# Reading a minibinder's interface with an FkbM methyltransferase

The target is a bacterial methyltransferase of the FkbM family. Its binding site is a set of β-strands with backbone available for pairing, flanked by helices and loops.

Target sequence: MTGGGVLAFEAQERLFYALAGNIAINNCFNARAIHAAIGNPEKNQNELEILTPDYTQKASFGSLELKSQNNNEFIGQIPQKKEKVPYLKLDNFNFKRLDLIKIDVEGMEQEVILGCLNHIKTFKPILQIEIIKSNIQDIINILENLEYEIFQSGINILAIYKADPVINHLRSSNP

The 74-residue starting binder: SEKLREVAQIFLQSSVAAAIAPDPETDGVSRLLFVFLTERLQARARGATPEEERRYEAIISSLERELRELEEAQ

Computed backbone of the complex, before any changes:
């Protein structure tokens, strides 16, 4: 990817179709979507198995509405299916520049970072990481050892390389 | 700046996204603008308060003004 753009990844097939459709409908010519999970695959690990809602099981749609409460109990009661997707690391993609990485993978954030260490060291992008619930201390330790400074911003942590001049804007904007 | 707003929605719809700023002369300001555009969308999805909306609008407007000034100086 050169000259500006976005490379976006989504592991769940149905969400990937929505993402790719929005790229097309909005004429986002500098955006590409890839149907894959991003992390830190082991040697010979080419796929990741994920659990997704089985949308083809609609016979009990009424009972689904009776149980919906936006918690794990109700998700666990919805029929699930296993989905195998390519499992890749960001270091396997060639970039001429890389300015920002967004990570929102619900518990696999460390794997995404570890699979991207070469690019992080080379390009020193801003990392925007959505923290929902987890032990984030290992993530912070990894990034601080890479000379990144950690900020809280909304529901995200922002990690910015210490020598990046953009930090001056953040400090003056009264975070 | 209008292109950044459209791309911010795509960026949020993915589990992982990698972005390249289109203009290295303004890349510091444009990177921050993109960050706060995505944060405003996240806040809206979670029912942002009017105070949060005003805060994001103030930050985004200031960065957009700064970006215009940098682009005009080029």
């Amino acid at each position: 990817m050169t000259g500006g753009g976005v490379l976006a990844f989504e592991a769940q097939e149905r969400l990937f179709y929505a993402l790719a459709g929005n790229i097309a409908i909005n004429n986002c010519f500098n955006a590409r979507a890839i149907h894959a999970a991003i992390g830190n695959p082991e040697k010979n690990q080419n796929e990741l198995e994920i659990l997704t809602p089985d949308y083809t099981q609609k016979a009990s749609f009424g009972s689904l509405e009776l149980k919906s409460q936006n918690n794990n109990e109700f998700i666990g009661q919805i029929p699930q299916k296993k989905e195998k997707v390519p499992y890749l690391k960001l270091d396997n993609f060639n970039f001429k520049r890389l300015d920002l990485i967004k990570i929102d993978v619900e518990g696999m954030e460390q794997e995404v970072i570890l699979g991207c260490l070469n690019h992080i060291k080379t390009f020193k992008p801003i990392l925007q990481i959505e923290i929902i619930k987890s032990n984030i201390q290992d993530i912070i330790n990894i990034l601080e050892n890479l000379e990144y400074e950690i900020f809280q911003s909304g529901i995200n942590i922002l990690a910015i390389y210490k020598a990046d001049p953009v930090i001056n804007h953040l400090r003056s904007s009264n975070p | 700046s209008e292109k950044l707003r459209e791309v911010a929605q795509i960026f949020l719809q993915s589990s992982v996204a990698a972005a390249i700023a289109p203009d290295p002369e303004t890349d510091g300001v444009s990177r921050l603008l993109f960050v706060f555009l995505t944060e405003r969308l996240q806040a809206r999805a979670r029912g942002a308060t009017p105070e949060e909306e005003r805060r994001y609008e103030a930050i985004i407007s200031s960065l957009e003004r700064e970006l215009r000034e940098l682009e005009e100086a080029q």

The binder lays one strand between the target strands carrying Leu7 and Lys102. Its first helix meets target Leu19 and Ile23, and its second rests on target Leu100 and Leu170.

Nothing here is measured in a lab: every structure and outcome is a computed prediction. Each variant is built from, and compared with, the best design so far, called the parent sequence.

## 1. Ala18→Glu and Arg55→Lys

Binder Ala18 pairs its backbone with target Leu7 and touches target Phe95, while binder Arg55 grazes the target's C-terminus. Our model estimates that these changes diminish binding, so neither is kept.

Glu18 still touches target Phe95 but loses the backbone pairing, and Lys55 has no lasting contact. A charge may suit this greasy spot poorly, though the two effects cannot be separated.

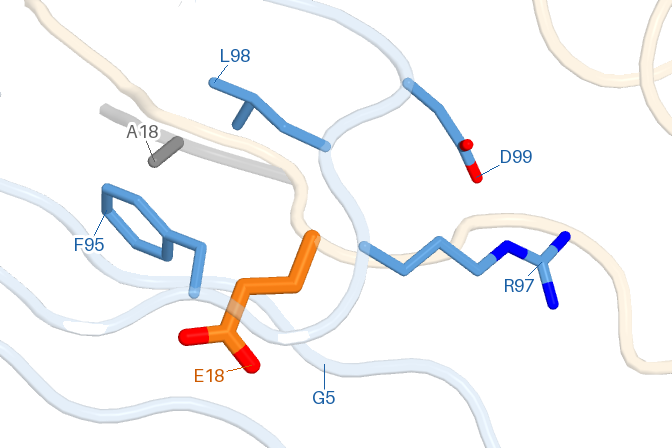
Ala18→Glu near target Phe95 and Arg97, with the old binder overlaid on the new pose (old side chain gray, new orange, target residues blue). The close-ups each come from a single predicted structure, whose polar contacts are dashed; some don't hold up in repeat predictions, and the text doesn't count them.

## 2. Ala19→Gly and Phe36→Pro

Binder Ala19 pairs with the backbone of target Asp99 and Leu100, and binder Phe36 leans on target Leu170. With both changes, the binder is predicted to grip more loosely, and the parent sequence stays.

Gly19 preserves the pairing, but Pro36 loses the leucine contact. Glycine loosens strands and proline disrupts helices, so either could be responsible.

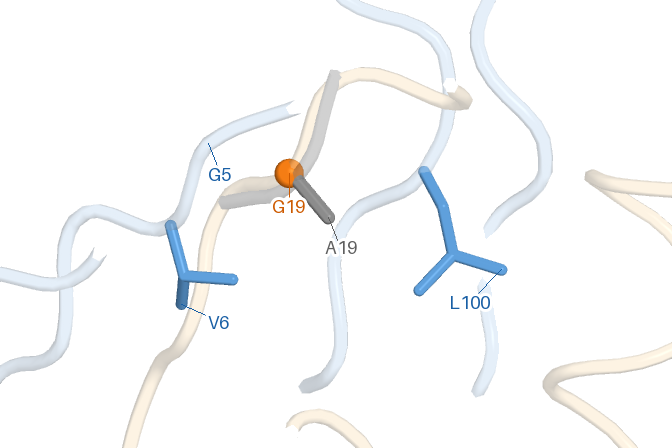
Ala19→Gly beside target Gly5, Val6 and Leu100.

## 3. Ile10→Tyr

In the binder's first helix, Ile10 sits against target Leu19, Asn22 and Ile23. The computed verdict on tyrosine is neutral, so isoleucine remains.

Tyr10 keeps those neighbors, reaches target Cys28, and hydrogen-bonds to target Asn26 and the Asn22 backbone. Extra contacts need not mean a better design, perhaps because exposed polar groups already bond well with water.

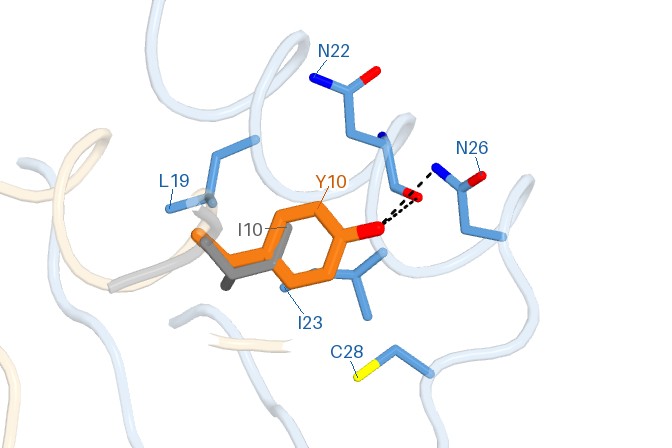
Ile10→Tyr among target Leu19, Asn22, Ile23, Asn26 and Cys28.

## 4. Gln42→Tyr

Gln42, in the binder's second helix, touches target Ile155 and hydrogen-bonds to target Asn156. Predicted binding drops with tyrosine, which is set aside.

Tyr42 trades both contacts for a hydrogen bond to target Glu130. The rigid ring may fit this spot awkwardly.

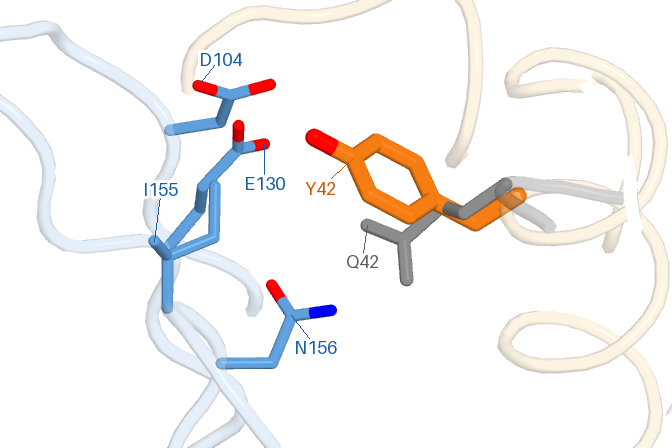
Gln42→Tyr near target Glu130, Ile155 and Asn156.

## 5. Ser14→Tyr

Just before the binder's strand, Ser14 touches target Ala8 and bonds through its backbone to target Lys102. The model suggests that tyrosine leaves the binder holding less tightly, so serine stays.

Tyr14 keeps the backbone bond but turns to target Leu19, while binder Val16 loses target Val112. Bulk in this loop may disturb the neighboring strand.

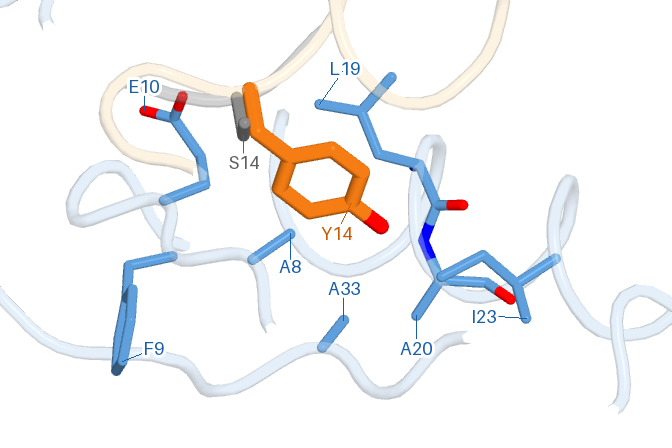
Ser14→Tyr near target Ala8, Leu19 and Ile23.

## 6. Lys3→Tyr

Lys3, early in the binder's first helix, makes no consistent target contact. With tyrosine, modelled engagement intensifies, and this variant becomes the parent sequence.

Tyr3 lies against target Gly4 and hydrogen-bonds to the backbone of target Gly5. Glycines leave backbone exposed for a flat ring to cover, which may anchor this end of the helix.

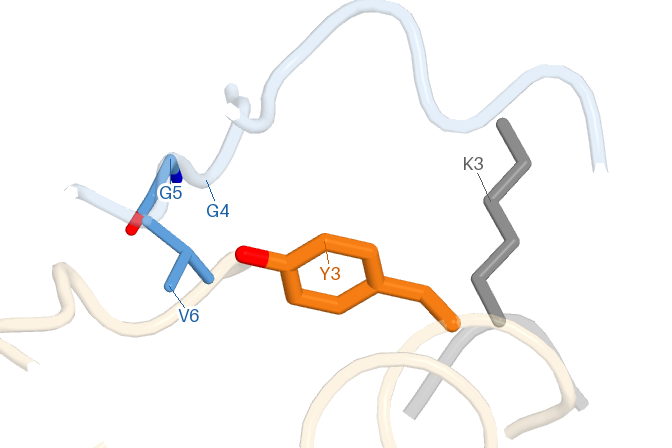
Lys3→Tyr beside target Gly4, Gly5 and Val6.

## 7. Ala18→Val and Glu39→Gln

Binder Ala18 meets target Leu7 and Phe95, while Glu39, in the binder's second helix, hydrogen-bonds to target Ser153. Our model estimates that the pair weakens binding, and both are discarded.

Val18 keeps its backbone pairing and gains hydrophobic neighbors, including target Leu90, Leu98 and Ile101. Gln39 bonds to target Gln128 and Ser153. These contacts do not explain the decline, though crowding or the lost charge might.

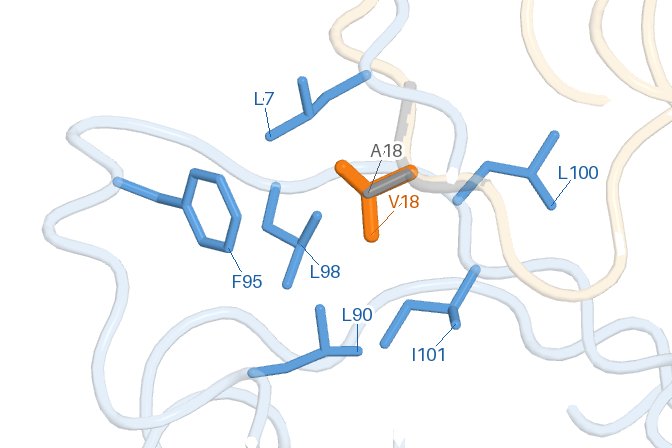
Ala18→Val among target Leu7, Leu90, Phe95, Leu98 and Ile101.

## 8. Gln42→Ile

Binder Gln42 now hydrogen-bonds to target Glu130 and Asn156 and touches target Ile155. With isoleucine, the binder is expected to grip about as tightly as the parent sequence, which stays.

Ile42 only brushes target Lys102, while binder Val35 and Phe36 gain hydrophobic contacts. Glutamine's hydrogen bonds seem dispensable, so tyrosine's earlier trouble may have been its size.

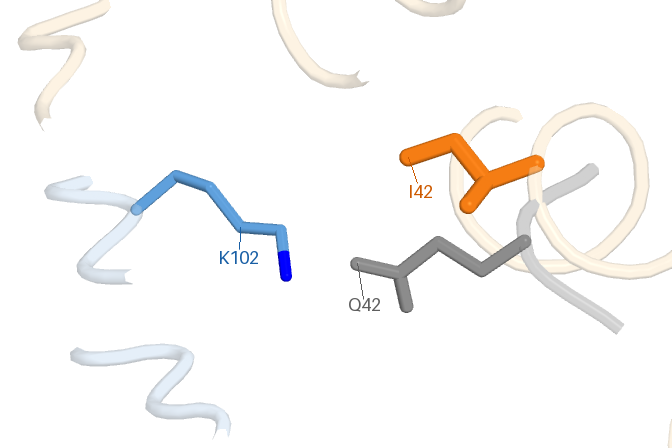
Gln42→Ile near target Lys102, with the old binder overlaid on the new pose.

## 9. Glu39→Arg

Binder Glu39 rests against target Ser153 and hydrogen-bonds to it. The computed verdict on arginine is strongly unfavorable, and it is dropped.

Arg39 loses that bond and merely skims the surrounding target residues, while binder Gln42 loses target Ile155. Reversed charge and added length could both contribute.

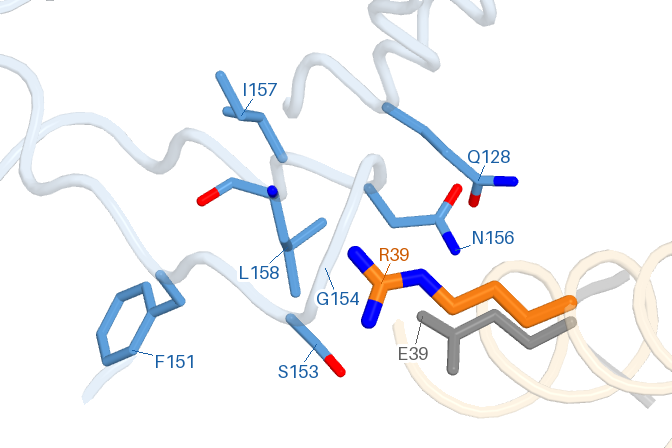
Glu39→Arg near target Gln128, Ser153 and Asn156.

## 10. Glu39→Trp

The same binder glutamate, partner to target Ser153, becomes a large aromatic residue. Predicted binding falls sharply, so Glu39 remains.

Trp39 presses against target Gln128, Ser153 and Asn156 through Leu158, but without the hydrogen bond. Covering this partly polar patch apparently cannot replace a well-placed carboxylate.

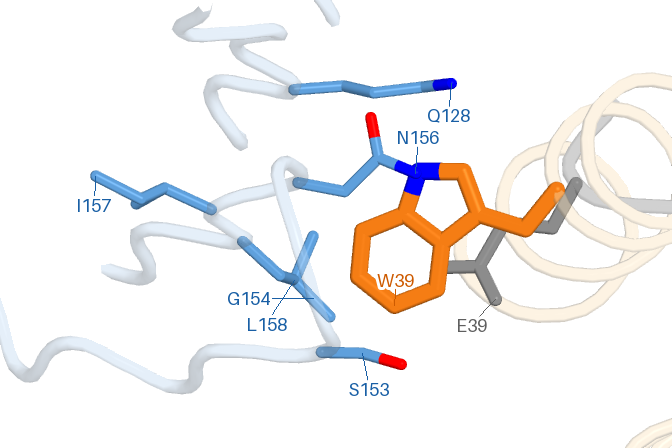
Glu39→Trp near target Gln128, Ser153 and Leu158.

## 11. Gln13→Tyr

At the end of the binder's first helix, Gln13 hydrogen-bonds to target Asn22. Tyrosine is predicted to leave the binder less tightly bound and is not kept.

Tyr13 touches target Leu19 and Asn22 without that bond. A stiff ring may settle against this target helix less easily than a flexible chain.

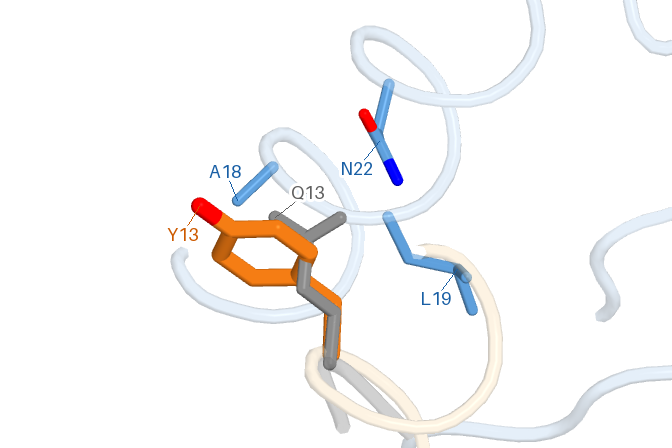
Gln13→Tyr beside target Ala18, Leu19 and Asn22.

## 12. Ala17→Tyr and Pro22→His

Binder Ala17 touches target Ala8 and pairs with target Lys102, while binder Pro22 makes backbone bonds to target Thr2 and Gly3. Modelled engagement fades with these changes, leaving the parent sequence in place.

Tyr17 retains its pairing and adds contact with target Val6. His22 touches target Gly3 and Gly4 without the backbone bonds, and binder Tyr3 loses its hold on that loop. Either new side chain could be displacing it.

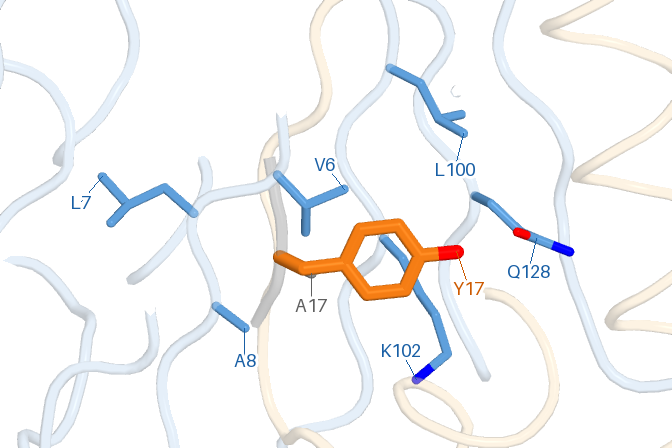
Ala17→Tyr among target Val6, Ala8 and Lys102.

## 13. Ala19→Phe

In the binder's strand, Ala19 engages target Asp99 and Leu100 through backbone alone. Our model estimates that phenylalanine boosts binding, and it joins the parent sequence.

Phe19 keeps the pairing and adds side-chain packing against target Leu100. The ring probably buries hydrophobic surface that alanine cannot reach.

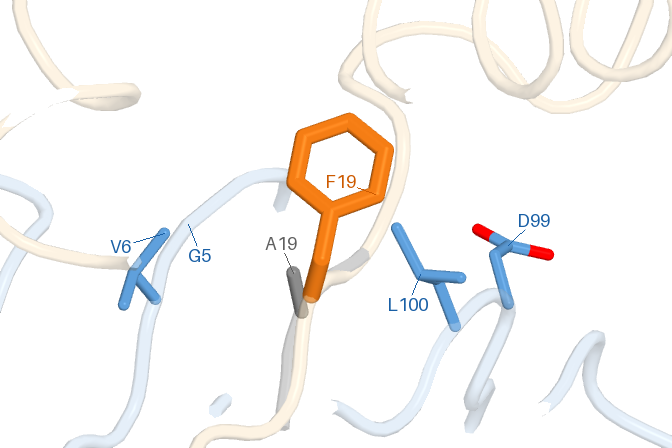
Ala19→Phe beside target Val6, Asp99 and Leu100.

## 14. Glu39→Thr

Binder Glu39 still hydrogen-bonds to target Ser153. With threonine, the predicted grip is looser, so glutamate stays.

Thr39 makes only glancing contact with target Gln128, Ser153 and Asn156. It is polar but uncharged, and seems too short to make the bond.

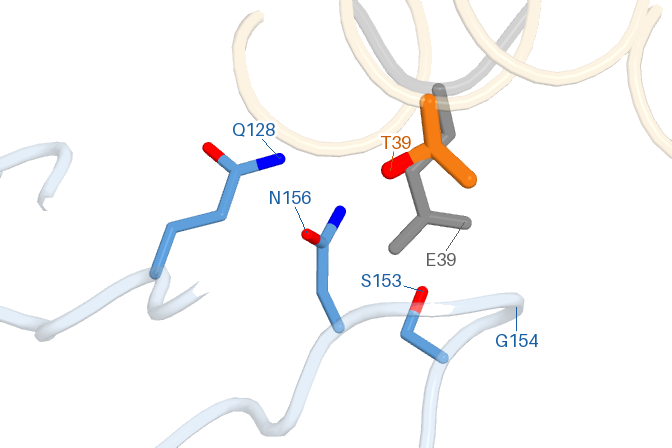
Glu39→Thr near target Gln128, Ser153 and Asn156.

## 15. Ala21→Asp and Phe34→Leu

Binder Ala21, just past the strand, bonds through its backbone to target Arg97 and Asp99. Binder Phe34 rests on target Leu100. The computed verdict is favorable, and both changes carry forward.

Asp21 keeps those bonds and adds contact with target Asp99, while Leu34 still touches target Leu100. Leucine may fit better where binder Phe19 shares that partner, or aspartate may benefit from nearby target Arg97. Neither change is tested alone.

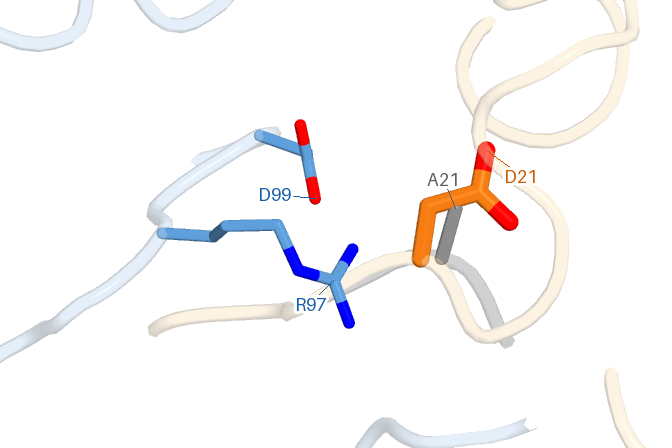
Ala21→Asp beside target Arg97 and Asp99.

## 16. Gln13→Met and Asp21→Ala

Binder Gln13 touches target Leu19 and hydrogen-bonds to target Asn22, while binder Asp21 contacts target Arg97 and Asp99. Predicted binding stays level, and the parent sequence is retained.

Met13 lies along target Ala18, Leu19 and Asn22, and binder Ala21 keeps the backbone bonds. Neither glutamine's hydrogen bond nor aspartate's charge appears essential, although opposing effects could cancel.

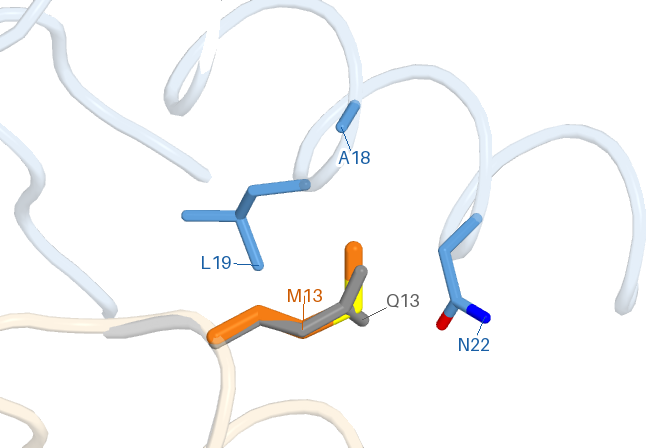
Gln13→Met beside target Ala18, Leu19 and Asn22.

## What this target wants

Variant 15 is the best overall, carrying Lys3→Tyr, Ala19→Phe, Ala21→Asp and Phe34→Leu. It is predicted to bind far better than the start, with a confidently modelled interface.

Final sequence: SEYLREVAQIFLQSSVAAFIDPDPETDGVSRLLLVFLTERLQARARGATPEEERRYEAIISSLERELRELEEAQ

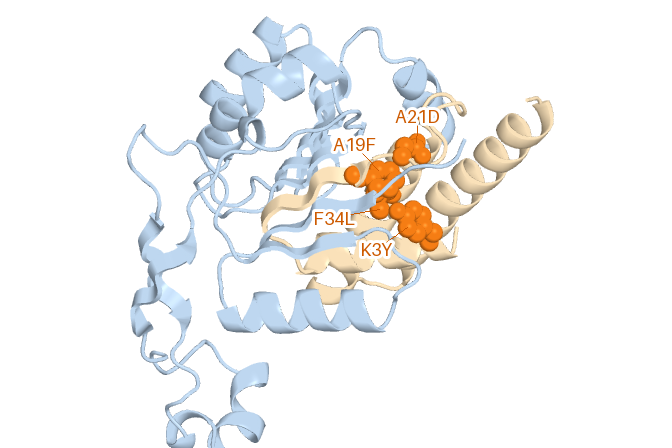
The final complex, with the target pale blue, the binder pale orange and side chains that differ from the start as orange spheres.

The predictions favor a binder strand, Ser15 through Ile20, that pairs with target backbone on both sides. Alanine remains the safest choice at binder positions 17 and 18, although larger residues are tried there only alongside other changes. Position 19 rewards an aromatic ring against target Leu100, and loop position 14 prefers serine to tyrosine.

In the binder's second helix, hydrophobic residues at 32, 34, 35 and 36 cover the target surface around Leu100 and Leu170. The clearest preference is glutamate at binder position 39, facing target Ser153. In the first helix, tyrosine helps at position 3, though its contacts do not persist in the final model, and position 10 accepts isoleucine or tyrosine.

The predictions argue against tyrosine at binder positions 13, 14 and 42, tentatively against glycine in the strand or proline in the second helix, and most strongly against arginine or tryptophan at position 39.